The target is 5-formyltetrahydrofolate cyclo-ligase: MESIASQKSALRHKILHRRSKISKAARLASAQQLVSVAKRCDLIKAQTTIACFVSMGSEVRTSAFLQYCMEQPVRVLVPRLGRGLDMGWSYYSGNETLENRGRHRPAEPADEVLPPAALEYASTIFIAALGVDGQGNRLGRGAGWYDQALQYCNADARIIAICWPWEVSQLPIPHDSNDVAIDGVLTPLDFTPIDKH

The starting binder is a minibinder of 84 residues: SKLKEKFQEMYEIIKEELPNNPDLIQMFFELFAEYLAVMEKMEANKEDGDDDDDEEEELEKKLKEIEKKYEKLDKKMQKLIANQ

The two are predicted to dock like this:
């Protein structure tokens, strides 16, 4: 019987292979539809703070979504990576303030770095995922960033994964006790709340 | 306008009937991206008083090509639904 770690690795490779076929054009058009879904489902609540990742590579692009959030009466935290795996935050102020921090790292704001505990202020947290199942399990890239960062989140915060529509699994995905569960899935087609009780 | 409505109709059908088909969803977004790019250029040309008749004719030709691709994609989608 394969270990959980081995099952996760095999699934990551399968998903990343399918993502490699997604064209730039499809990623740009789907980015607009992510905004449309978020609007339709009223995901961004006035007078709140949200956190959201800055997409890279073949991820569902978040640039249009981040810009939409900036047009709302909300504050937006984006990851600001320090040395190693330490994750801090910065307030997002627009795409032109983001800097390329090297290969395999998402673009980050040039502004001041807030400590990891700043995530406590976010009521809604949008995270990247390679896959999600109906019980709120998610598959990440394997670095453990979100599991470490999410230890600082507000207990009442809503955690929403962003992935491609076909990455929402109808069957359980490999998971272990260290994985933080999610409360919903946002894709370019729809939003699906998840009851993780 | 008419083509915009067609894209919206197909999007809703995909969401309802074929939400887990990656090849179809990718084809839809690729074609929708072509449509959006043409519409963006047409909008920019309206704001610019420098009217280029050759460019406008080319954009209209692209819309007709997109509409033909839409009809092929629609047939593919309907066949996938029928085979469920």
């Amino acid at each position: 019987m394969e270990s959980i770690a081995s099952q996760k690795s095999a699934l990551r490779h399968k998903i990343l292979h399918r993502r490699s076929k997604i064209s730039k054009a499809a990623r740009l058009a789907s980015a607009q539809q992510l905004v449309s879904v978020a609007k339709r489902c009223d995901l961004i609540k006035a007078q709140t703070t949200i956190a959201c990742f800055v997409s890279m590579g073949s991820e569902v692009r978040t640039s249009a979504f981040l810009q939409y959030c900036m047009e709302q009466p909300v504050r937006v935290l984006v990851p600001r990576l320090g040395r190693g795996l330490d994750m801090g935050w910065s307030y997002y102020s627009g795409n032109e303030t983001l800097e390329n921090r090297g290969r395999h790292r998402p673009a980050e704001p040039a502004d001041e770095v807030l400590p990891p505990a700043a995530l406590e202020y976010a009521s809604t947290i949008f995270i990247a995922a390679l896959g999600v199942d109906g019980q709120g399990n998610r598959l990440g890239r394997g670095a453990g960033w979100y599991d470490q960062a999410l230890q600082y989140c507000n207990a009442d915060a809503r955690i929403i994964a962003i992935c491609w529509p076909w990455e929402v699994s109808q069957l359980p995905i490999p998971h272990d006790s260290n994985d933080v569960a999610i409360d919903g899935v946002l894709t370019p087609l729809d939003f699906t709340p998840i009851d993780k009780h | 306008s008419k083509l915009k409505e067609k894209f919206q109709e197909m999007y809703e059908i995909i969401k309802e009937e074929l939400p887990n088909n990656p090849d179809l969803i990718q084809m839809f977004f690729e074609l929708f991206a072509e449509y959006l790019a043409v519409m963006e250029k047409m909008e920019a040309n309206k704001e610019d008083g420098d009217d280029d008749d050759d460019e406008e004719e080319e954009l209209e030709k692209k819309l007709k090509e997109i509409e033909k691709k839409y009809e092929k994609l629609d047939k593919k989608m309907q066949k996938l639904i029928a085979n469920q």

The site on the target combines helical residues, including R18, A25, A26, A29, S30, Q33, P165 and W166, with loops bearing S23, W164, Q170, P188 and L189, and the strand residue D190. The binder meets it mainly with its second helix, while Y11 and K15 reach in from the first.

All structures and effects here are computed predictions, judged at the interface, and none is measured. Each mutant is built on and compared with the reference, the best design so far.

Is F29L expected to enhance or reduce affinity? It is expected to reduce it greatly. In the binder's second helix, F29 lies against the target's A26, A29, S30, Q33 and P188. Leucine reaches W164 and L189 but gives up A26, A29 and S30, suggesting that it cannot span the patch as the broad ring does.

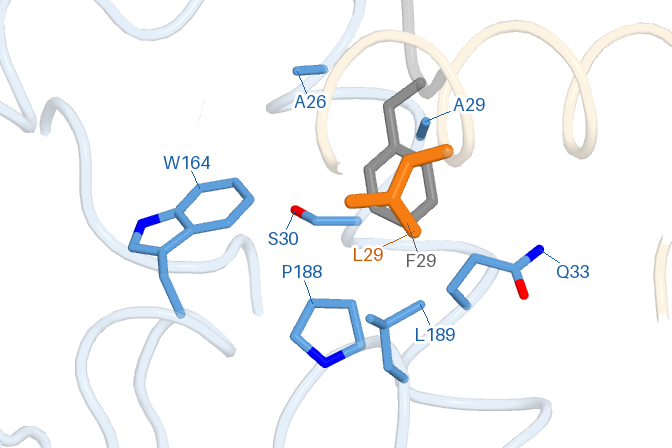
F29L beside the target's A26, S30, W164 and P188, with the old side chain gray, the new one orange and target residues blue. Only one of the repeated predictions is pictured each time, with dashes for its possible hydrogen bonds; the description keeps to bonds found in a majority of the models.

What is the verdict on P19S with F29L: a help, a hindrance or neither? A large hindrance, by prediction. Binder position 19, in a loop, only grazes the target as either proline or serine. Of the ring's partners, L29 keeps just the target's Q33, so serine offers no apparent rescue.

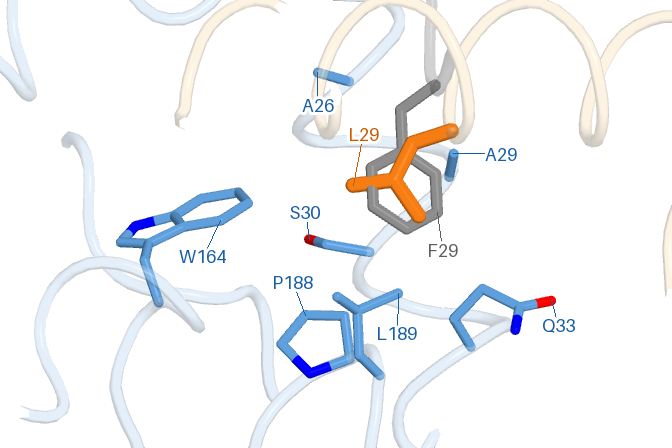
F29L among the target's A26, A29, S30, Q33 and P188.

After K15N and P22L, how well does the binder bind? Probably far less well. Its K15 rests on the target's D190, and its P22, early in the second helix, sits against R18 and W166. The mutant has no reliable placement on the target, so neither mutation can be singled out.

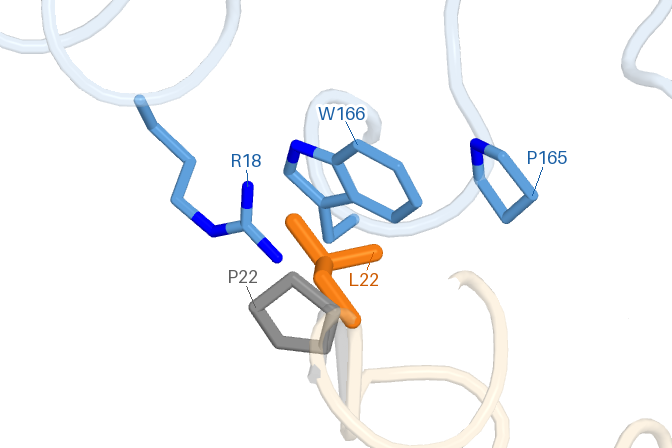
P22L near the target's R18, P165 and W166, with the mutant laid onto the reference pose.

Would P22V with Q26L give a firmer hold? No, a much looser one is predicted. Valine still touches the target's R18 and W166, though the backbone hydrogen bond to R18 disappears. Leucine lies against the target's I22 and W166 but cannot reproduce glutamine's hydrogen bonds to R18 and the K21 backbone. These polar losses may matter, although the mutations are not separated.

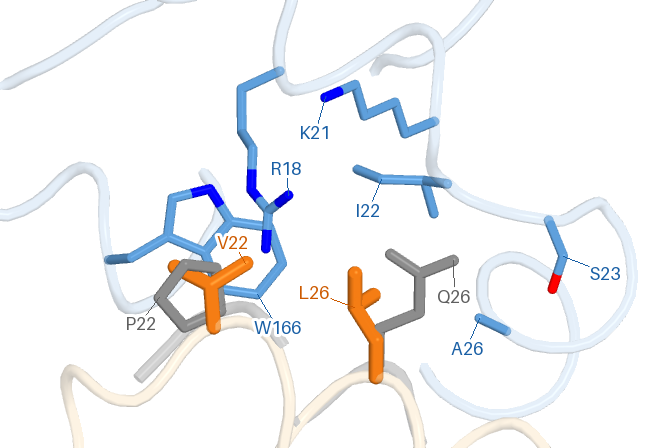
Q26L and P22V by the target's R18, K21, I22 and W166.

How would binding shift with F29Y and E30K? It would likely weaken sharply. The binder's E30 normally hydrogen-bonds to the target's S23, whereas K30 finds no lasting partner. The binder docks differently, with Y29 leaving the phenylalanine's patch to touch the target's L81 and bond to the G82 backbone. Either mutation could be responsible.

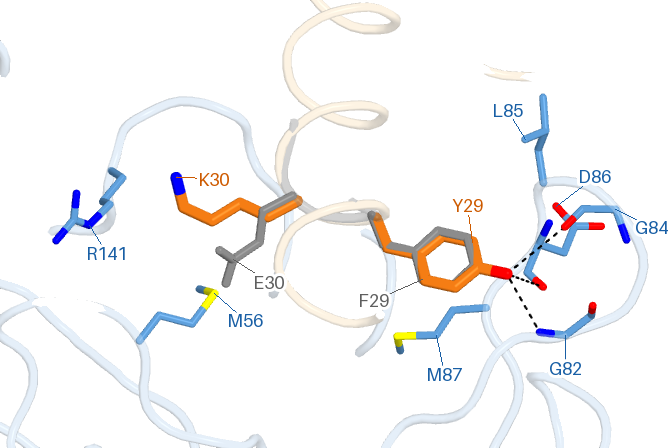
F29Y and E30K near the target's G82, G84 and L85, with the old binder laid onto the new pose.

Is Q26K expected to raise or lower affinity? To lower it greatly. The binder's glutamine accepts a hydrogen bond from the target's R18, while lysine would bring a positive charge toward that arginine. Repulsion is a plausible cause, but the mutant has no dependable pose in which to check it.

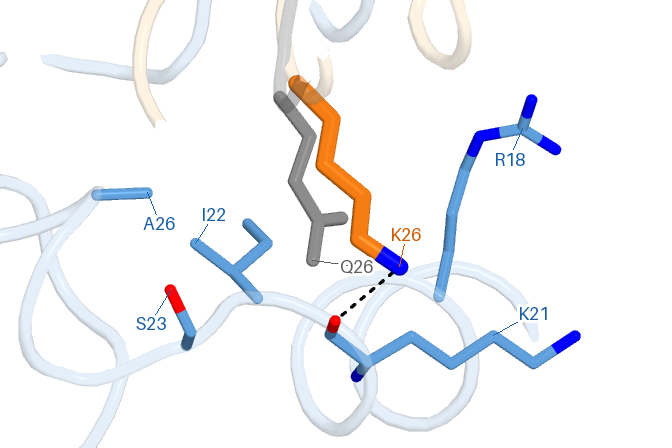
Q26K near the target's R18, K21 and S23.

Does F29R help, hinder or do neither? It is predicted to hinder severely. The binder adopts another pose, in which arginine touches the target's L85 and none of the ring's partners. The largely nonpolar patch probably accommodates a charged side chain poorly.

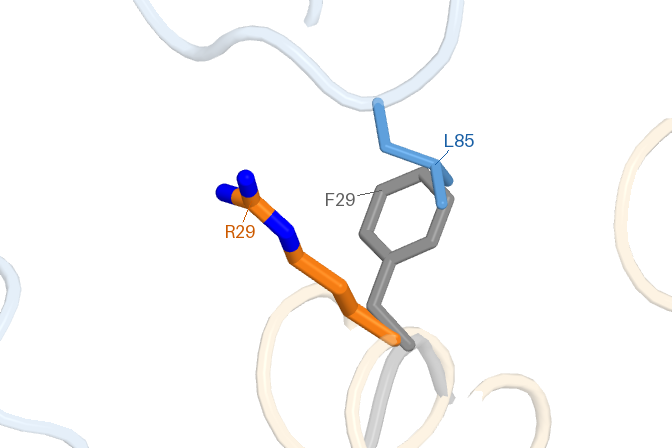
F29R by the target's L85, with the old binder laid onto the new pose.

How well does the binder bind after E30I and A33K? Probably much less well. Isoleucine cannot make glutamate's hydrogen bond to the target's S23, and lysine puts a long, charged chain where the binder's small A33 meets the target's A25. No trustworthy pose emerges to distinguish these possible costs.

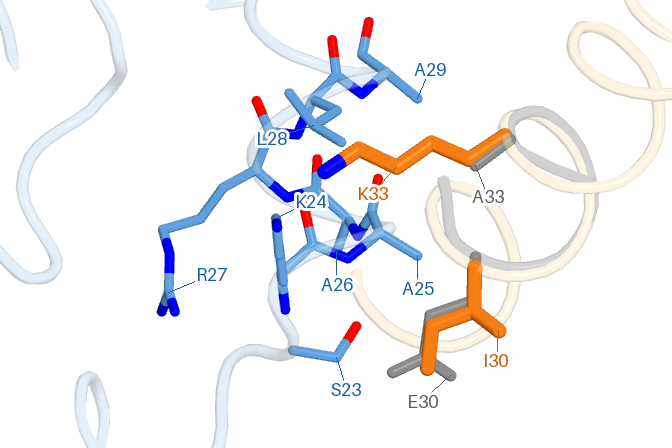
E30I and A33K near the target's S23, A25 and A26, with the mutant laid onto the reference pose.

Would the binder hold more firmly with E30R? No, far less firmly in the model. Arginine merely brushes the target's S23 and A26, losing glutamate's hydrogen bond, and the binder's Q26 also lets go of the target's R18. As with lysine and isoleucine, the missing piece may be an acceptor for the serine hydroxyl.

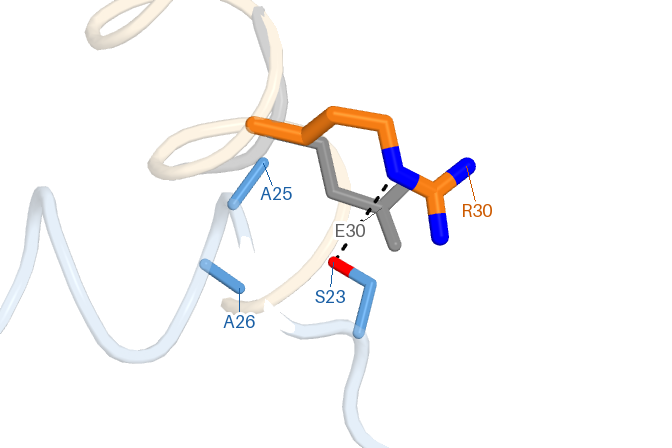
E30R beside the target's S23, A25 and A26.

How would binding change with L31N? It would probably strengthen. Neither leucine nor asparagine at this second-helix position keeps contact with the target. The binder's K15 newly touches the target's L189, but the contacts do not really explain the gain. L31N is carried forward into the reference.

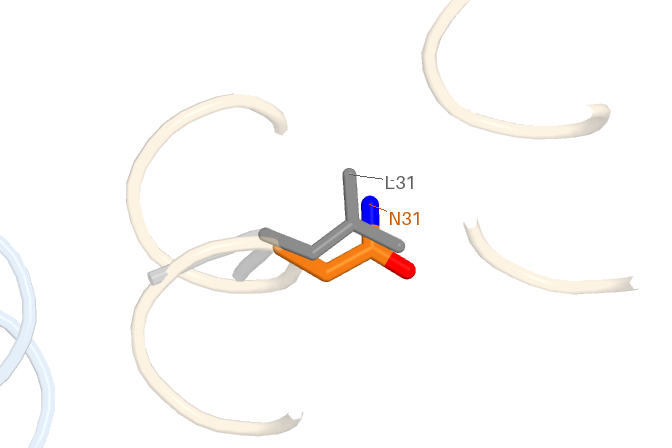
L31N, with no target residue close enough to be drawn.

Are P22A and A37M together expected to enhance or reduce affinity? To enhance it. Alanine has only a glancing contact with the target's R18 and W166, while methionine, farther along the second helix, reaches the target's A25, which A37 did not. The pose shifts: the binder's Y11 trades backbone hydrogen bonds at the target's P188 and L189 for one to D190, and its K15 forms a salt bridge with that aspartate. Neither mutation can take the credit alone, and both join the reference.

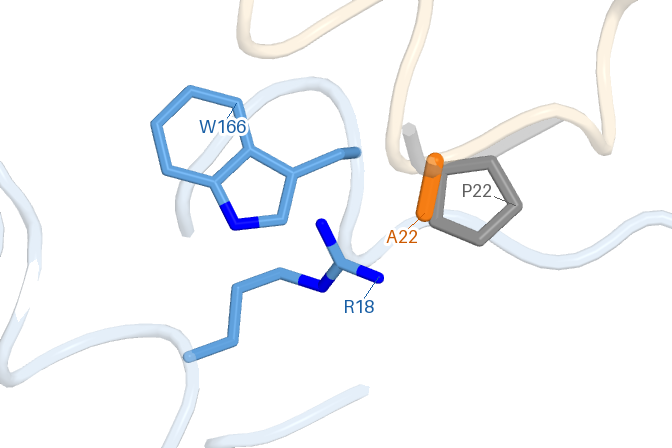
P22A near the target's R18 and W166, with the old binder laid onto the new pose.

Is Q26Y a help, a hindrance or neither? A major predicted hindrance. The binder's Q26 now bonds to the target's R18 and lies against W166. Tyrosine leaves both for the target's K21, I22 and A26, bonding to the K21 backbone, and the binder's Y11 loses its hydrogen bond to D190. The new contacts apparently cannot replace the old.

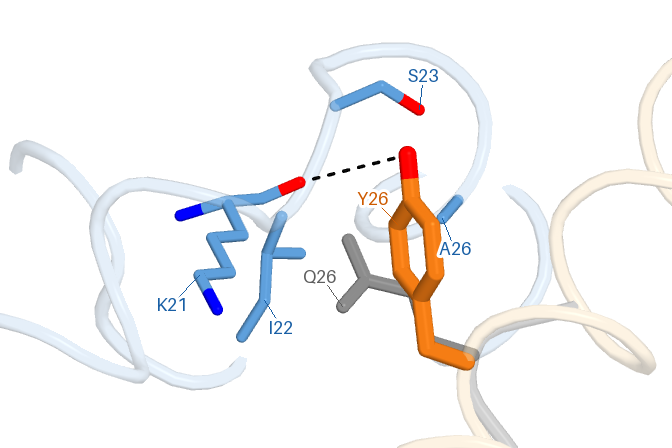
Q26Y by the target's K21, I22, S23 and A26, with the old binder laid onto the new pose.

After N20L and A33F, how well does the binder bind? Probably far less well. In the binder's loop, leucine touches the target's S169, Q170 and L171 but loses asparagine's hydrogen bond to the Q170 backbone. Phenylalanine spreads from alanine's spot by the target's A25 and A26 toward P188 and L189, on surface the binder's F29 already uses. Crowding or the lost bond could outweigh the added contact.

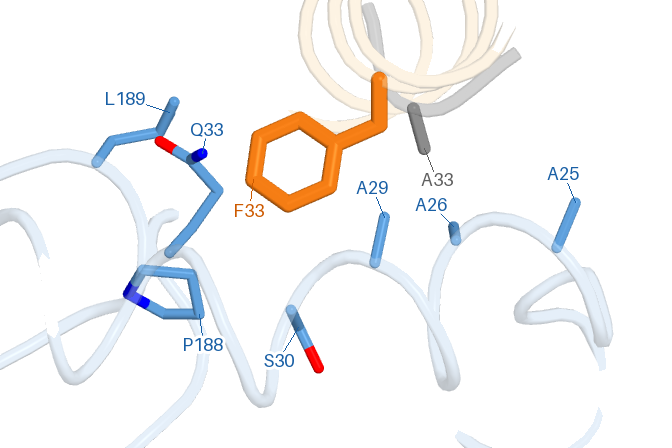
A33F against the target's A26, A29, S30, P188 and L189.

Would Q26F with F32I tighten the hold? No, it is predicted to stay about as firm. Phenylalanine cannot make glutamine's hydrogen bond, but unlike tyrosine it stays against the target's R18 and W166, adding K21 and I22. I32 loses the old ring's contact with the target's L189. The bond to R18 therefore seems dispensable in this pairing, and the reference is unchanged.

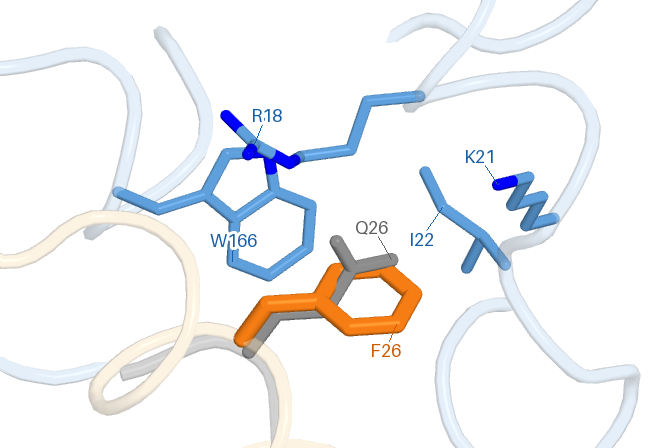
Q26F among the target's R18, K21, I22 and W166.

How would binding shift with I25K and M37L? It would probably hardly move. The binder's I25 rests on the target's P165 and W166; lysine keeps the W166 contact and donates hydrogen bonds to the P165 and V168 backbone. L37 retains the target's A25 and adds L28 and A29. Both side chains find suitable partners, but the pair is not adopted.

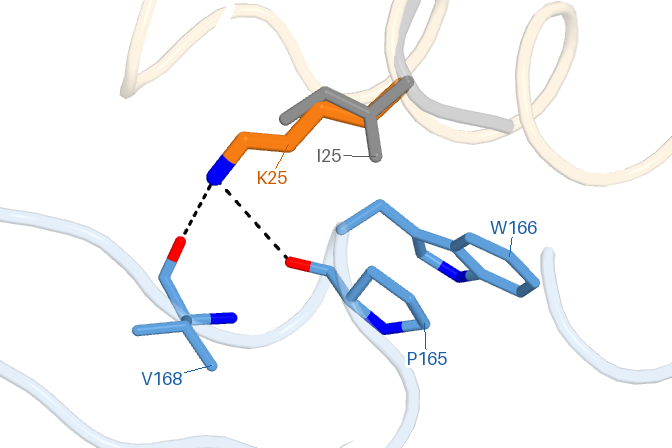
I25K beside the target's P165, W166 and V168.

Are N20I and A33N expected to raise or lower affinity? To lower it greatly. Isoleucine removes the amide that could bond to the target's Q170 backbone, and asparagine brings a larger, polar group up to the target's A25 and A26. The mutant's placement is too uncertain to show which matters.

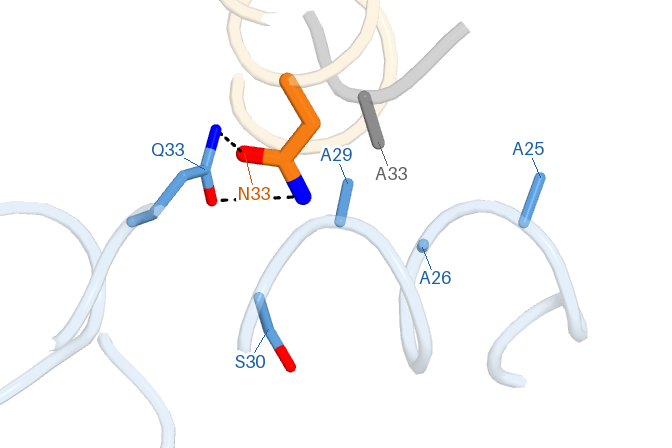
A33N near the target's A25, A26 and A29.

What is the verdict on F29I? A hindrance, by prediction. Isoleucine keeps the target's A26, W164 and L189 and adds P165, but gives up S30, W166 and P188. The binder's N20 also swaps its hydrogen bond to the target's Q170 for others nearby. Like leucine, isoleucine seems a poor substitute for a flat ring, though the setback is milder on this reference.

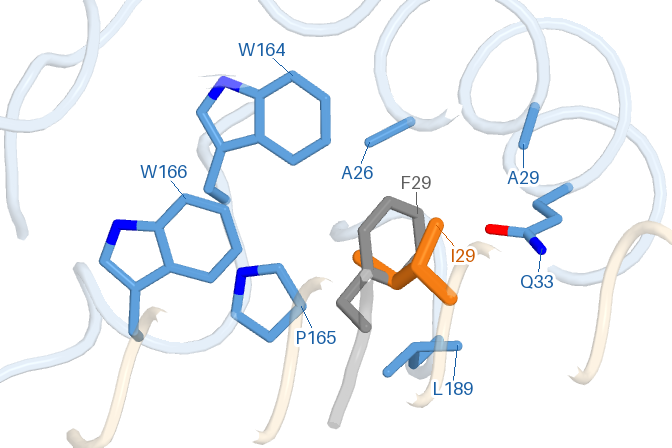
F29I among the target's A26, W164, P165, W166 and L189.

After F28V, how well does the binder bind? Probably about as well as before. Valine loses the ring's contact with the target's L189, while the binder's Y11 picks up P165 and its F32 picks up Q33. The F28 contact appears replaceable, and the reference stays.

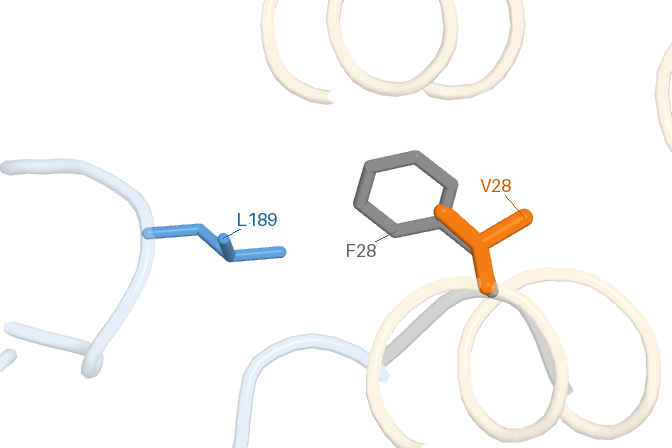
F28V near the target's L189.

The best design overall carries P22A, L31N and A37M, and is predicted to bind better than the start, with a confidently modelled interface: SKLKEKFQEMYEIIKEELPNNADLIQMFFENFAEYLMVMEKMEANKEDGDDDDDEEEELEKKLKEIEKKYEKLDKKMQKLIANQ

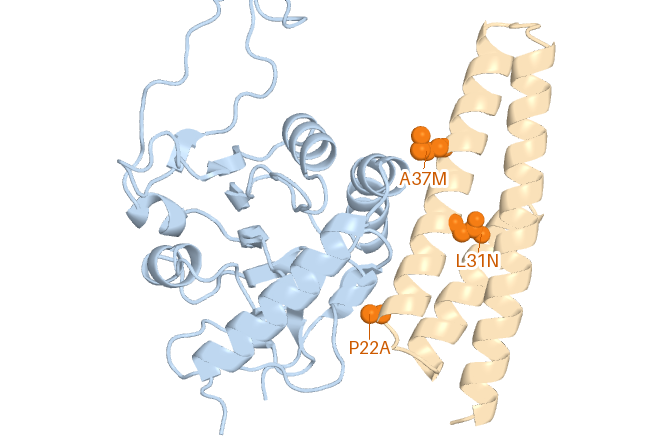
The final complex, with the target pale blue, the binder pale orange and side chains that differ from the start as orange spheres.

For this target, the predictions favor phenylalanine at binder position 29, spanning the target's A26, S30, W164, W166, P188 and L189; aliphatic and charged replacements fare worse. They favor glutamate at 30 to bond with the target's S23, and glutamine at 26 against its R18 and W166. Lysine and tyrosine are best avoided at 26, though phenylalanine is tolerated alongside F32I.

Around this core, the preferred model has the binder's Y11 and K15 pairing with the target's D190, and its D23 forming a salt bridge with R18. On evidence from paired mutations only, the predictions also favor asparagine at binder position 20, small alanines at 22 and 33, and a nonpolar chain at 37 reaching the target's A25. Binder positions 25, 28 and 32 appear more forgiving, and asparagine is preferred to leucine at 31, away from the interface.